Client: The target is a bacterial Cupin 2 conserved barrel domain-containing protein, with this sequence: MEENYQPPQQVEKGPGMTWRRHESGDFIDWHIAPRKQYLITLSGQVEIGLGDGTVFTLGAGDAMLAEDLTGQGHTTKAVGPEPRISVAIPVE

The starting minibinder is: QLSPEQLRALVRAAARLFARGRFYALTERGRMRPLPFDRSEVEAIRRGGSSFPSSLANRIIRELYEILRRNLGDEELAEIVDRAFQ

This is the structural model for those sequences.
């Protein structure tokens, strides 16, 4: 079973990477990463919610390697005055 | 191939990463772990070193550098990286 919830999002594809846009306030409920990938926030901010209740905020120029391919996964919420623009670059 | 807007956004993000190096891993156990950042390894990549980076943070930087190199001329890339290290 790949994912328990398919979050709504705006996706724009490019060479060897996936471009994403989320308007401020957009929330993606619990989900796992679709594959091991680098996630780089280009503008805006995102709150990553974790299973232990902590929330981690990433902004422009922050990079995250997503390895949560099974289990509960995480939540995401675009925050701040600007939309979140990010890129996903698969590993392997 | 990247649009000019996509390339500009990626250049700006890469410059910030090269300068500050804020890197994280969201692990299989669902934990957020900061990745060590070693500027001496980044300097080696900047000077055109060919060795594999020793950390996950430097691997991300290497991947971004290679993407930018394929989309920019070597001189243009070097200028962007040099500004990030000032």
């Amino acid at each position: 079973m790949e994912e328990n919830y398919q979050p709504p999002q705006q996706v724009e594809k490019g060479p060897g990477m996936t471009w994403r846009r989320h308007e401020s306030g957009d929330f993606i409920d619990w989900h796992i990463a679709p594959r091991k990938q680098y996630l780089i926030t280009l503008s805006g901010q995102v709150e990553i919610g974790l299973g232990d209740g902590t929330v981690f905020t990433l902004g422009a120029g922050d990079a995250m390697l997503a390895e949560d391919l099974t289990g509960q996964g995480h939540t995401t919420k675009a925050v701040g005055p600007e939309p979140r623009i990010s890129v996903a670059i698969p590993v392997e | 191939q990247l649009s000019p807007e996509q390339l500009r956004a990626l250049v700006r993000a890469a410059a910030r990463l090269f300068a500050r190096g804020r890197f994280y891993a969201l692990t299989e156990r669902g934990r957020m772990r900061p990745l060590p950042f070693d500027r001496s390894e980044v300097e080696a990549i900047r000077r055109g070193g060919s060795s594999f980076p020793s950390s996950l943070a430097n691997r991300i930087i290497r991947e971004l550098y290679e993407i930018l190199r394929r989309n920019l001329g070597d001189e243009e890339l070097a200028e962007i990286v040099d500004r990030a290290f000032q």

Consultant: Nothing here has been made or assayed, so every structure and binding effect is a prediction.

Client: What does L10K do to the binder?

Consultant: Predicted binding is much weaker. L10, in the first helix, only grazes target W19, L42 and V87, and lysine keeps no stable contact. The pose shifts, and binder L2 and Q6 leave target W19 while A13 leaves target L42. A charge probably sits poorly beside this hydrophobic patch.

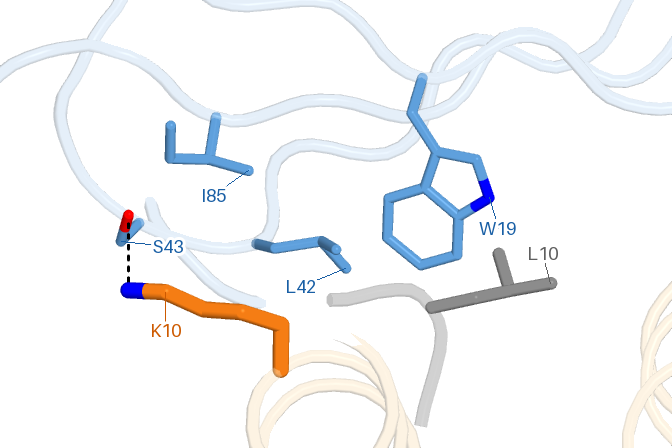
L10K near target W19 and L42, with the old binder overlaid on the new pose, the old side chain gray, the new one orange and target residues blue. The close-ups each come from a single predicted structure, whose polar contacts are dashed; the text goes by what most predictions agree on, which may be fewer bonds.

Client: And L17R, in the same helix?

Consultant: It comes out far behind the starting design in the prediction. Leucine rests against target G61, D62 and A63, whereas arginine reaches A60 instead, and the binder moves. That surface of mostly small residues seems to suit a nonpolar partner.

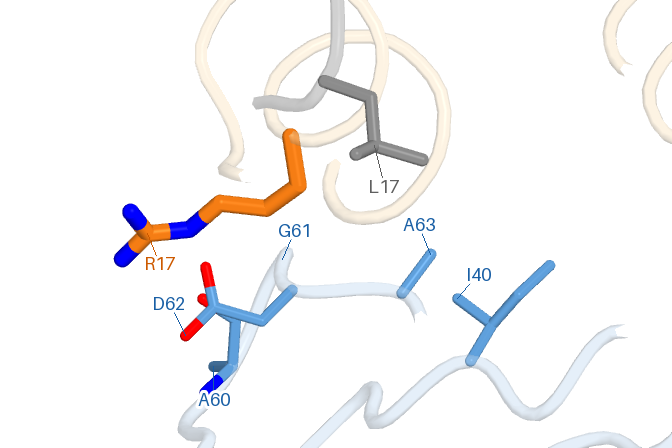
L17R with target A60, G61, D62 and A63.

Client: What about F23L, A25Y and T27D together?

Consultant: This variant is expected to be a stronger binder and becomes the reference. All three sit in the binder's first strand, which pairs with the target's backbone. L23 keeps the contact with target A63, and D27 stays peripheral. Where alanine hardly reached target L65 and E67, Y25 lies against both and hydrogen-bonds to E67. That is a plausible source of the gain, though the edits are not separated.

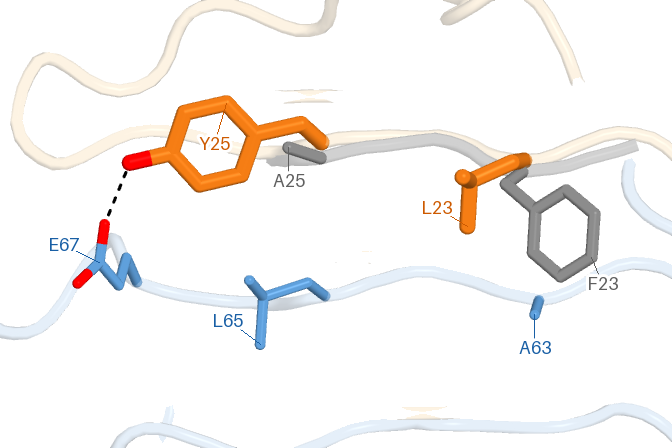
A25Y and F23L with target A63, L65 and E67.

Client: How does L64D fare?

Consultant: The calculation strongly disfavors it. L64, in the third helix, leans on target Y38, while aspartate finds no lasting partner. The pose changes, and the backbone hydrogen bond from binder I60 to target Y38 disappears.

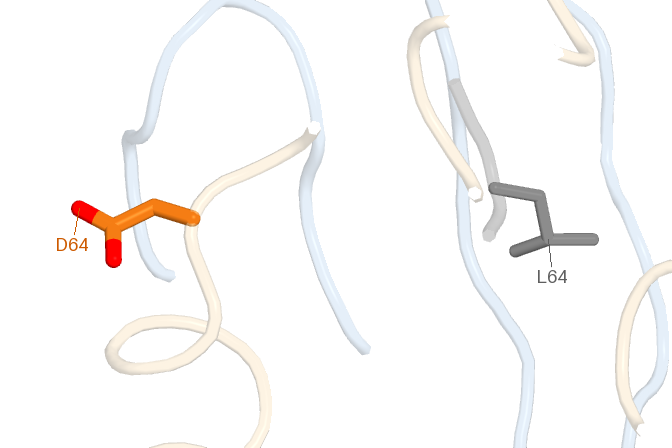
L64D, with the old binder overlaid on the new pose and no target residue near enough to draw.

Client: And with L64Q?

Consultant: It is predicted to bind far more weakly. Glutamine touches target I40 instead of Y38, and binder I60 and I67 lose their respective hydrogen bond and contact with Y38. Since glutamine is neutral, charge alone is unlikely to be the problem.

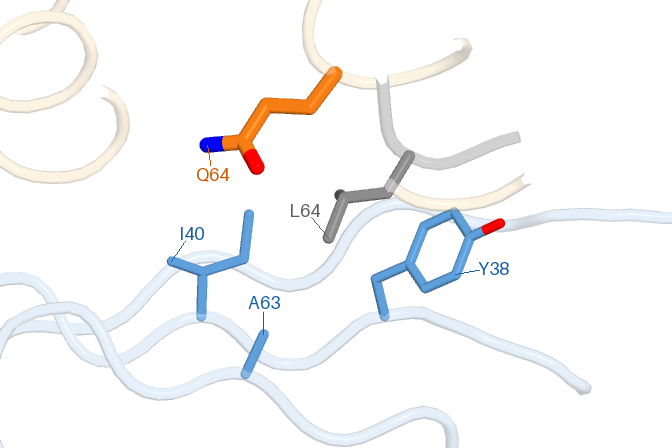
L64Q with target Y38, I40 and A63.

Client: What happens with Y24I?

Consultant: Predicted binding is about the same, so the reference stays. Isoleucine gives up target L58 but still meets F56 and M64, and the backbone hydrogen bonds to target A63 and L65 persist. This strand position apparently accepts a hydrophobic side chain without a ring.

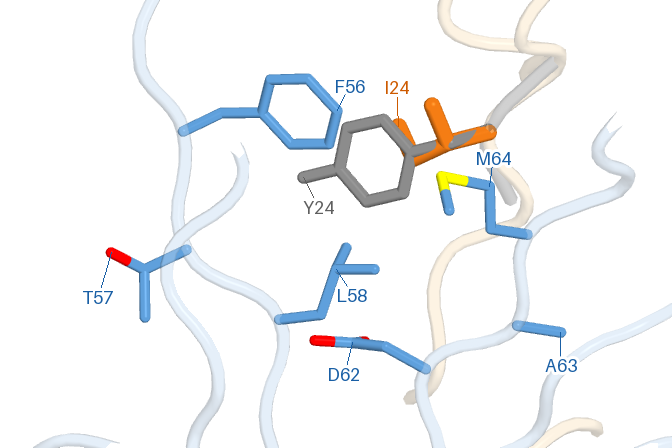
Y24I with target F56, L58, A63 and M64.

Client: How about L2A, Q6R and N58S?

Consultant: The variant comes out level in the prediction and is not kept. Near the binder's N-terminus, A2 and R6 still touch target W19, although the contact with target P15 and the hydrogen bond to target E12 go. Position 58, in the third helix, has no regular target contact either way.

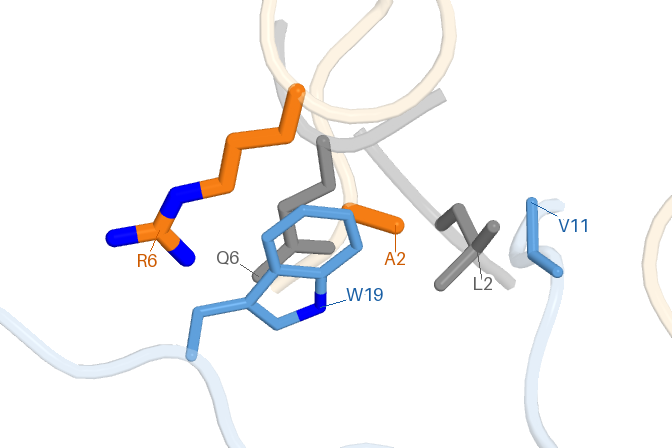
L2A and Q6R near target V11 and W19, with the old binder overlaid on the new pose.

Client: What does L64G do?

Consultant: It is expected to be a much weaker binder. Glycine has no side chain to cover target Y38 and only skims target M17. Binder I60 again loses its hydrogen bond. Glycine may also loosen the helix, but the shared feature of these edits is the loss of leucine's nonpolar bulk.

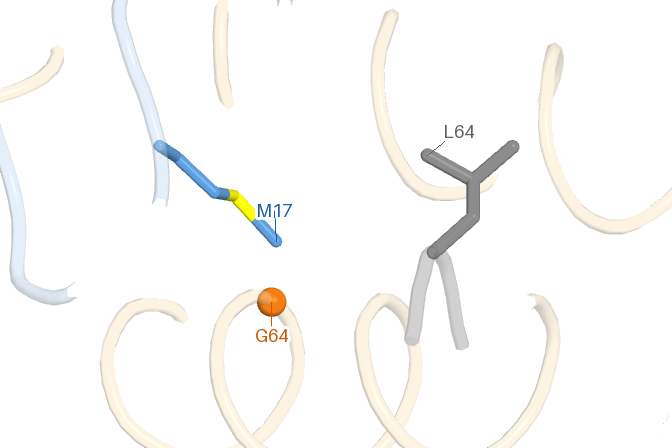
L64G with target M17, the old binder overlaid on the new pose.

Client: And Q1P, Y25E and L64E together?

Consultant: Predicted binding is far weaker. Position 1 hardly touches the target to begin with. E25 replaces the hydrogen bond to target E67 with a close pair of negative charges and lets go of target L65, while E64 abandons target Y38. Either glutamate could be costly, and their shares are unknown.

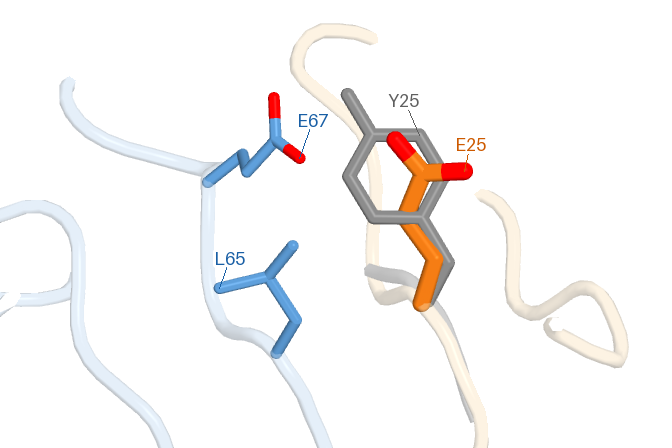
Y25E with target L65 and E67.

Client: What about L17F?

Consultant: The calculation favors it, and it becomes the reference, keeping the three strand edits. Leucine touches target G61 in the previous reference, whereas phenylalanine rests on target A63. Elsewhere, binder E63 gains a salt bridge to target K36. A broad nonpolar ring probably covers this surface better than leucine or a charged arginine.

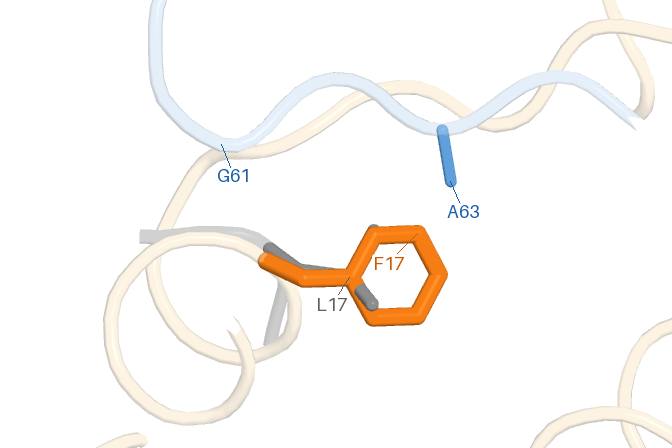
L17F with target G61 and A63.

Client: How do Y24H, Y25V and E63W fare?

Consultant: The variant is predicted to bind more weakly, and its pose shifts. H24 retains the backbone pairing and target F56 but loses L58, D62 and M64. V25 cannot hydrogen-bond to target E67 as tyrosine does. In the third helix, W63 trades the salt bridge to target K36 and the hydrogen bond to Y38 for contacts with M17 and I89. No single edit can be blamed.

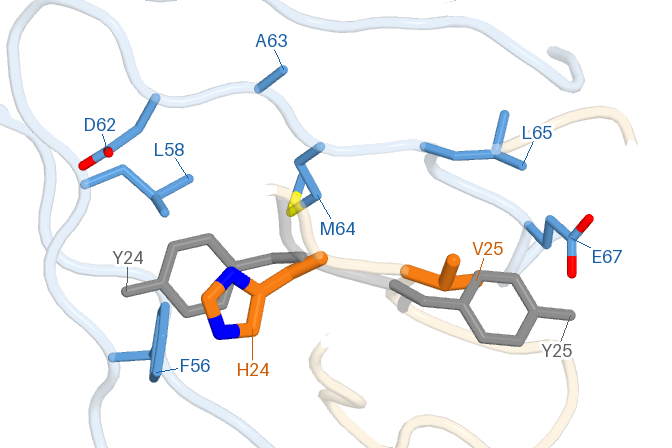
Y24H and Y25V with target F56, L58, M64, L65 and E67.

Client: And L23F, M32A and I60V?

Consultant: This combination comes out behind in the prediction. F23 touches more of the target, and V60 preserves the contacts with target Y38 and L65. However, M32, in the second strand, spans target I48, L50, F56 and M64, and alanine reaches only F56. Uncovering that hydrophobic patch is a likely cost, though it is not isolated.

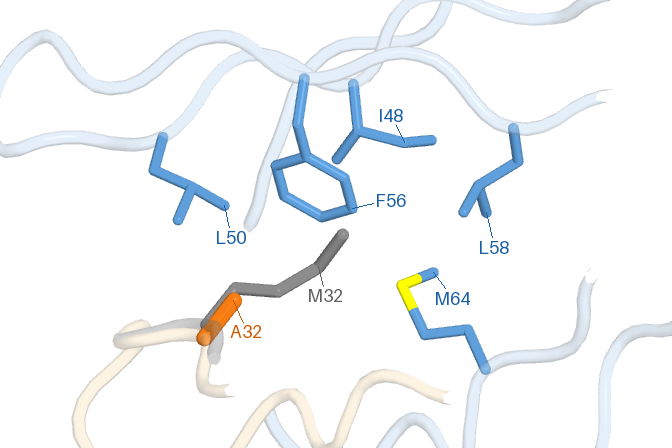
M32A with target I48, L50, F56 and M64.

Client: What does E28P change?

Consultant: Predicted binding is essentially unchanged. E28 lies in a binder loop at the fringe of target E67, D68 and T70. Proline settles against E67 with no evident benefit, and the reference stays.

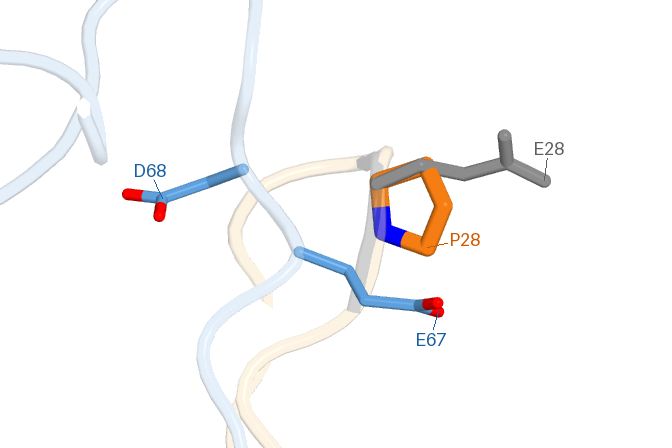
E28P with target E67 and D68.

Client: And Q6E?

Consultant: It is disfavored by the calculation. Both side chains lie against target W19, and binder L2 loses target M17, so the contacts explain little. The new negative charge may be unwelcome near target E12, which would fit arginine being tolerated here in an earlier combination.

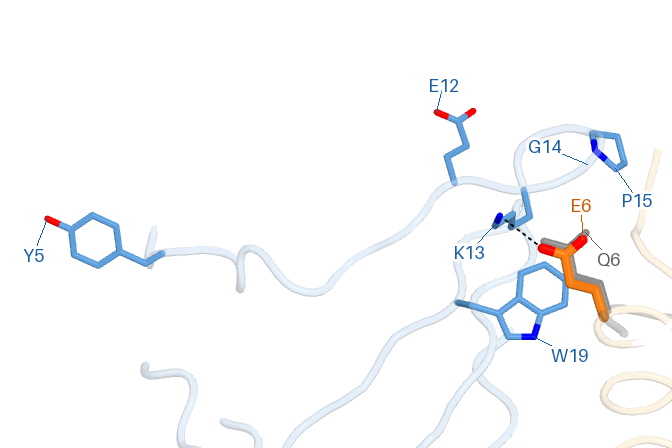
Q6E with target E12, P15 and W19.

Client: What about E28Q?

Consultant: It comes out even with the reference in the prediction. Glutamine touches target E67, but removing the charge beside this acidic loop brings no clear gain.

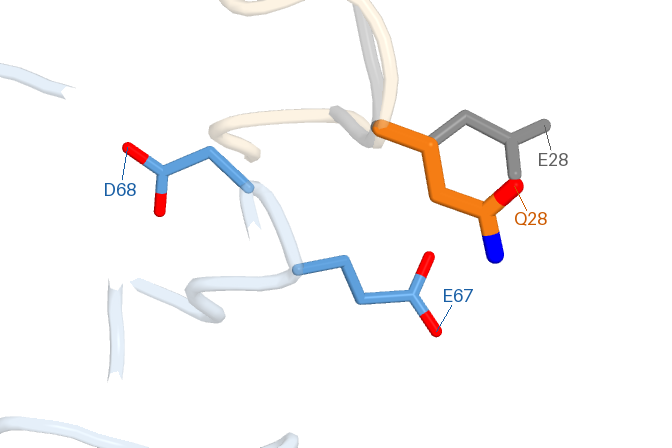
E28Q with target E67 and D68.

Client: And E28D?

Consultant: The calculation has no real preference. Aspartate only brushes target E67 and D68, much as glutamate does. The position seems too peripheral for its charge or length to matter, and E28 stays.

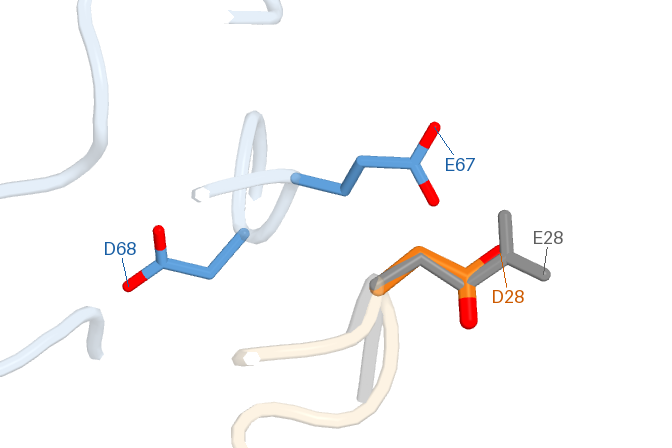
E28D with target E67 and D68.

Client: How does R8K fare?

Consultant: It is predicted to bind about as tightly and is not carried forward. Neither side chain at this first-helix position holds a contact with the target, and the positive charge is preserved.

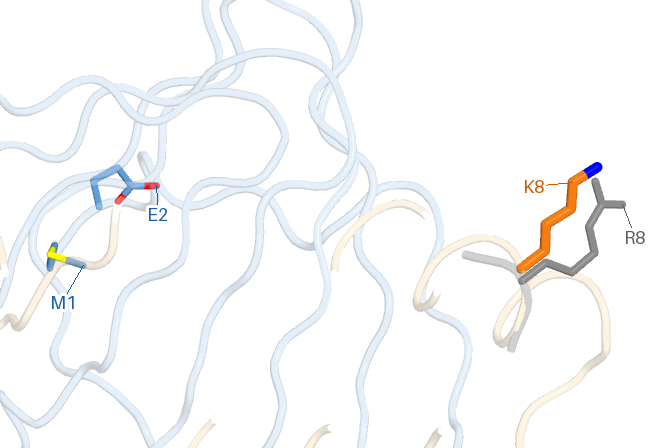
R8K with target M1 and E2.

Client: What happens with N71A?

Consultant: Predicted binding is stronger, making this the reference. Asparagine, in the third helix, lies against target M17, which alanine scarcely reaches, and binder L2 moves from target M17 to W19. The contacts do not account for the gain. Alanine may stabilize the helix or spare a polar group an awkward place beside methionine.

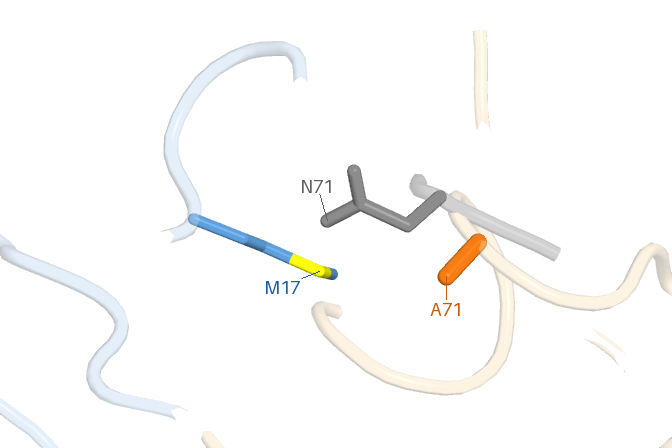
N71A with target M17.

Client: And A13K, F17Y and M32Q?

Consultant: The variant is expected to be a far weaker binder. K13, in the first helix, nearly loses alanine's contact with target L42. Y17 touches target A60 and G61 but leaves A63, and Q32 keeps target F56 while losing I48 and M64. The pose shifts. Each edit adds polarity at a nonpolar contact, so any of them could contribute.

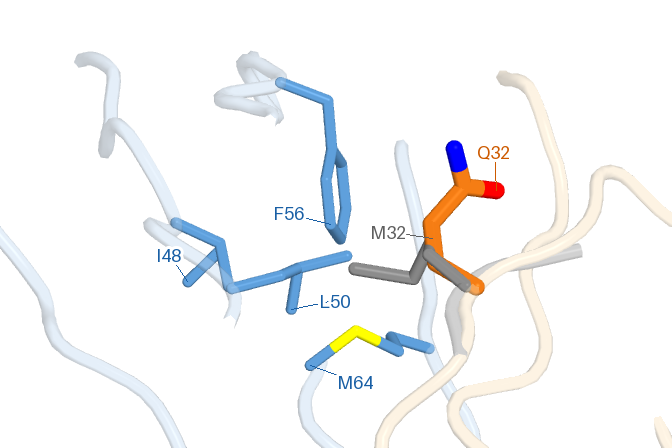
M32Q with target I48, L50, F56 and M64.

Client: Which design is best overall?

Consultant: The one carrying L17F, F23L, A25Y, T27D and N71A. It is predicted to bind much more tightly than the start, with a confidently modelled interface. Its sequence is: QLSPEQLRALVRAAARFFARGRLYYLDERGRMRPLPFDRSEVEAIRRGGSSFPSSLANRIIRELYEILRRALGDEELAEIVDRAFQ

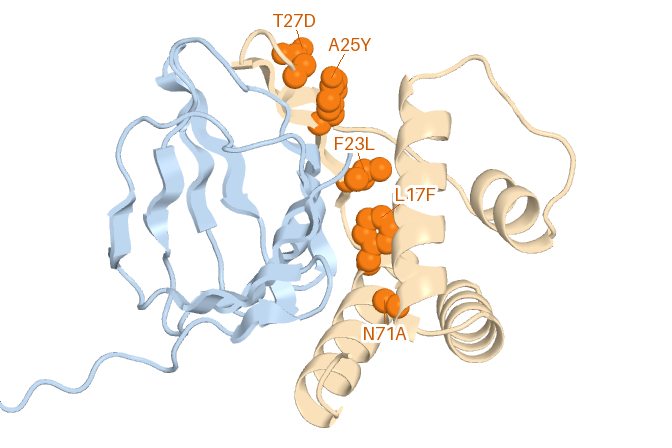
The final complex, with the target pale blue, the binder pale orange and side chains that differ from the start as orange spheres.

Client: What does this target want from a binder?

Consultant: The predictions favor a strand, binder residues 22 to 26, whose backbone pairs with target A63, L65 and E67, flanked by hydrophobic contacts. Tyrosine or isoleucine serves at 24, and L26 lies against target M64 and H74. Y25 offers a ring for target L65 and a hydrogen bond for E67, while M32 covers target I48, F56 and M64. The support for those two comes only from combined edits.

In the helices, the predictions favor leucine at 64 against target Y38, accompanied by binder I60 and I67, and phenylalanine at 17 over target G61 and A63. They also favor keeping L10 and A13 near target L42, and placing alanine at 71. Positions 8 and 28 tolerate the edits tried. The things to avoid are a positive charge at 10 or 17, glutamate at 6, polar residues or glycine at 64 and, less certainly, an acid at 25 or a small or polar side chain at 32.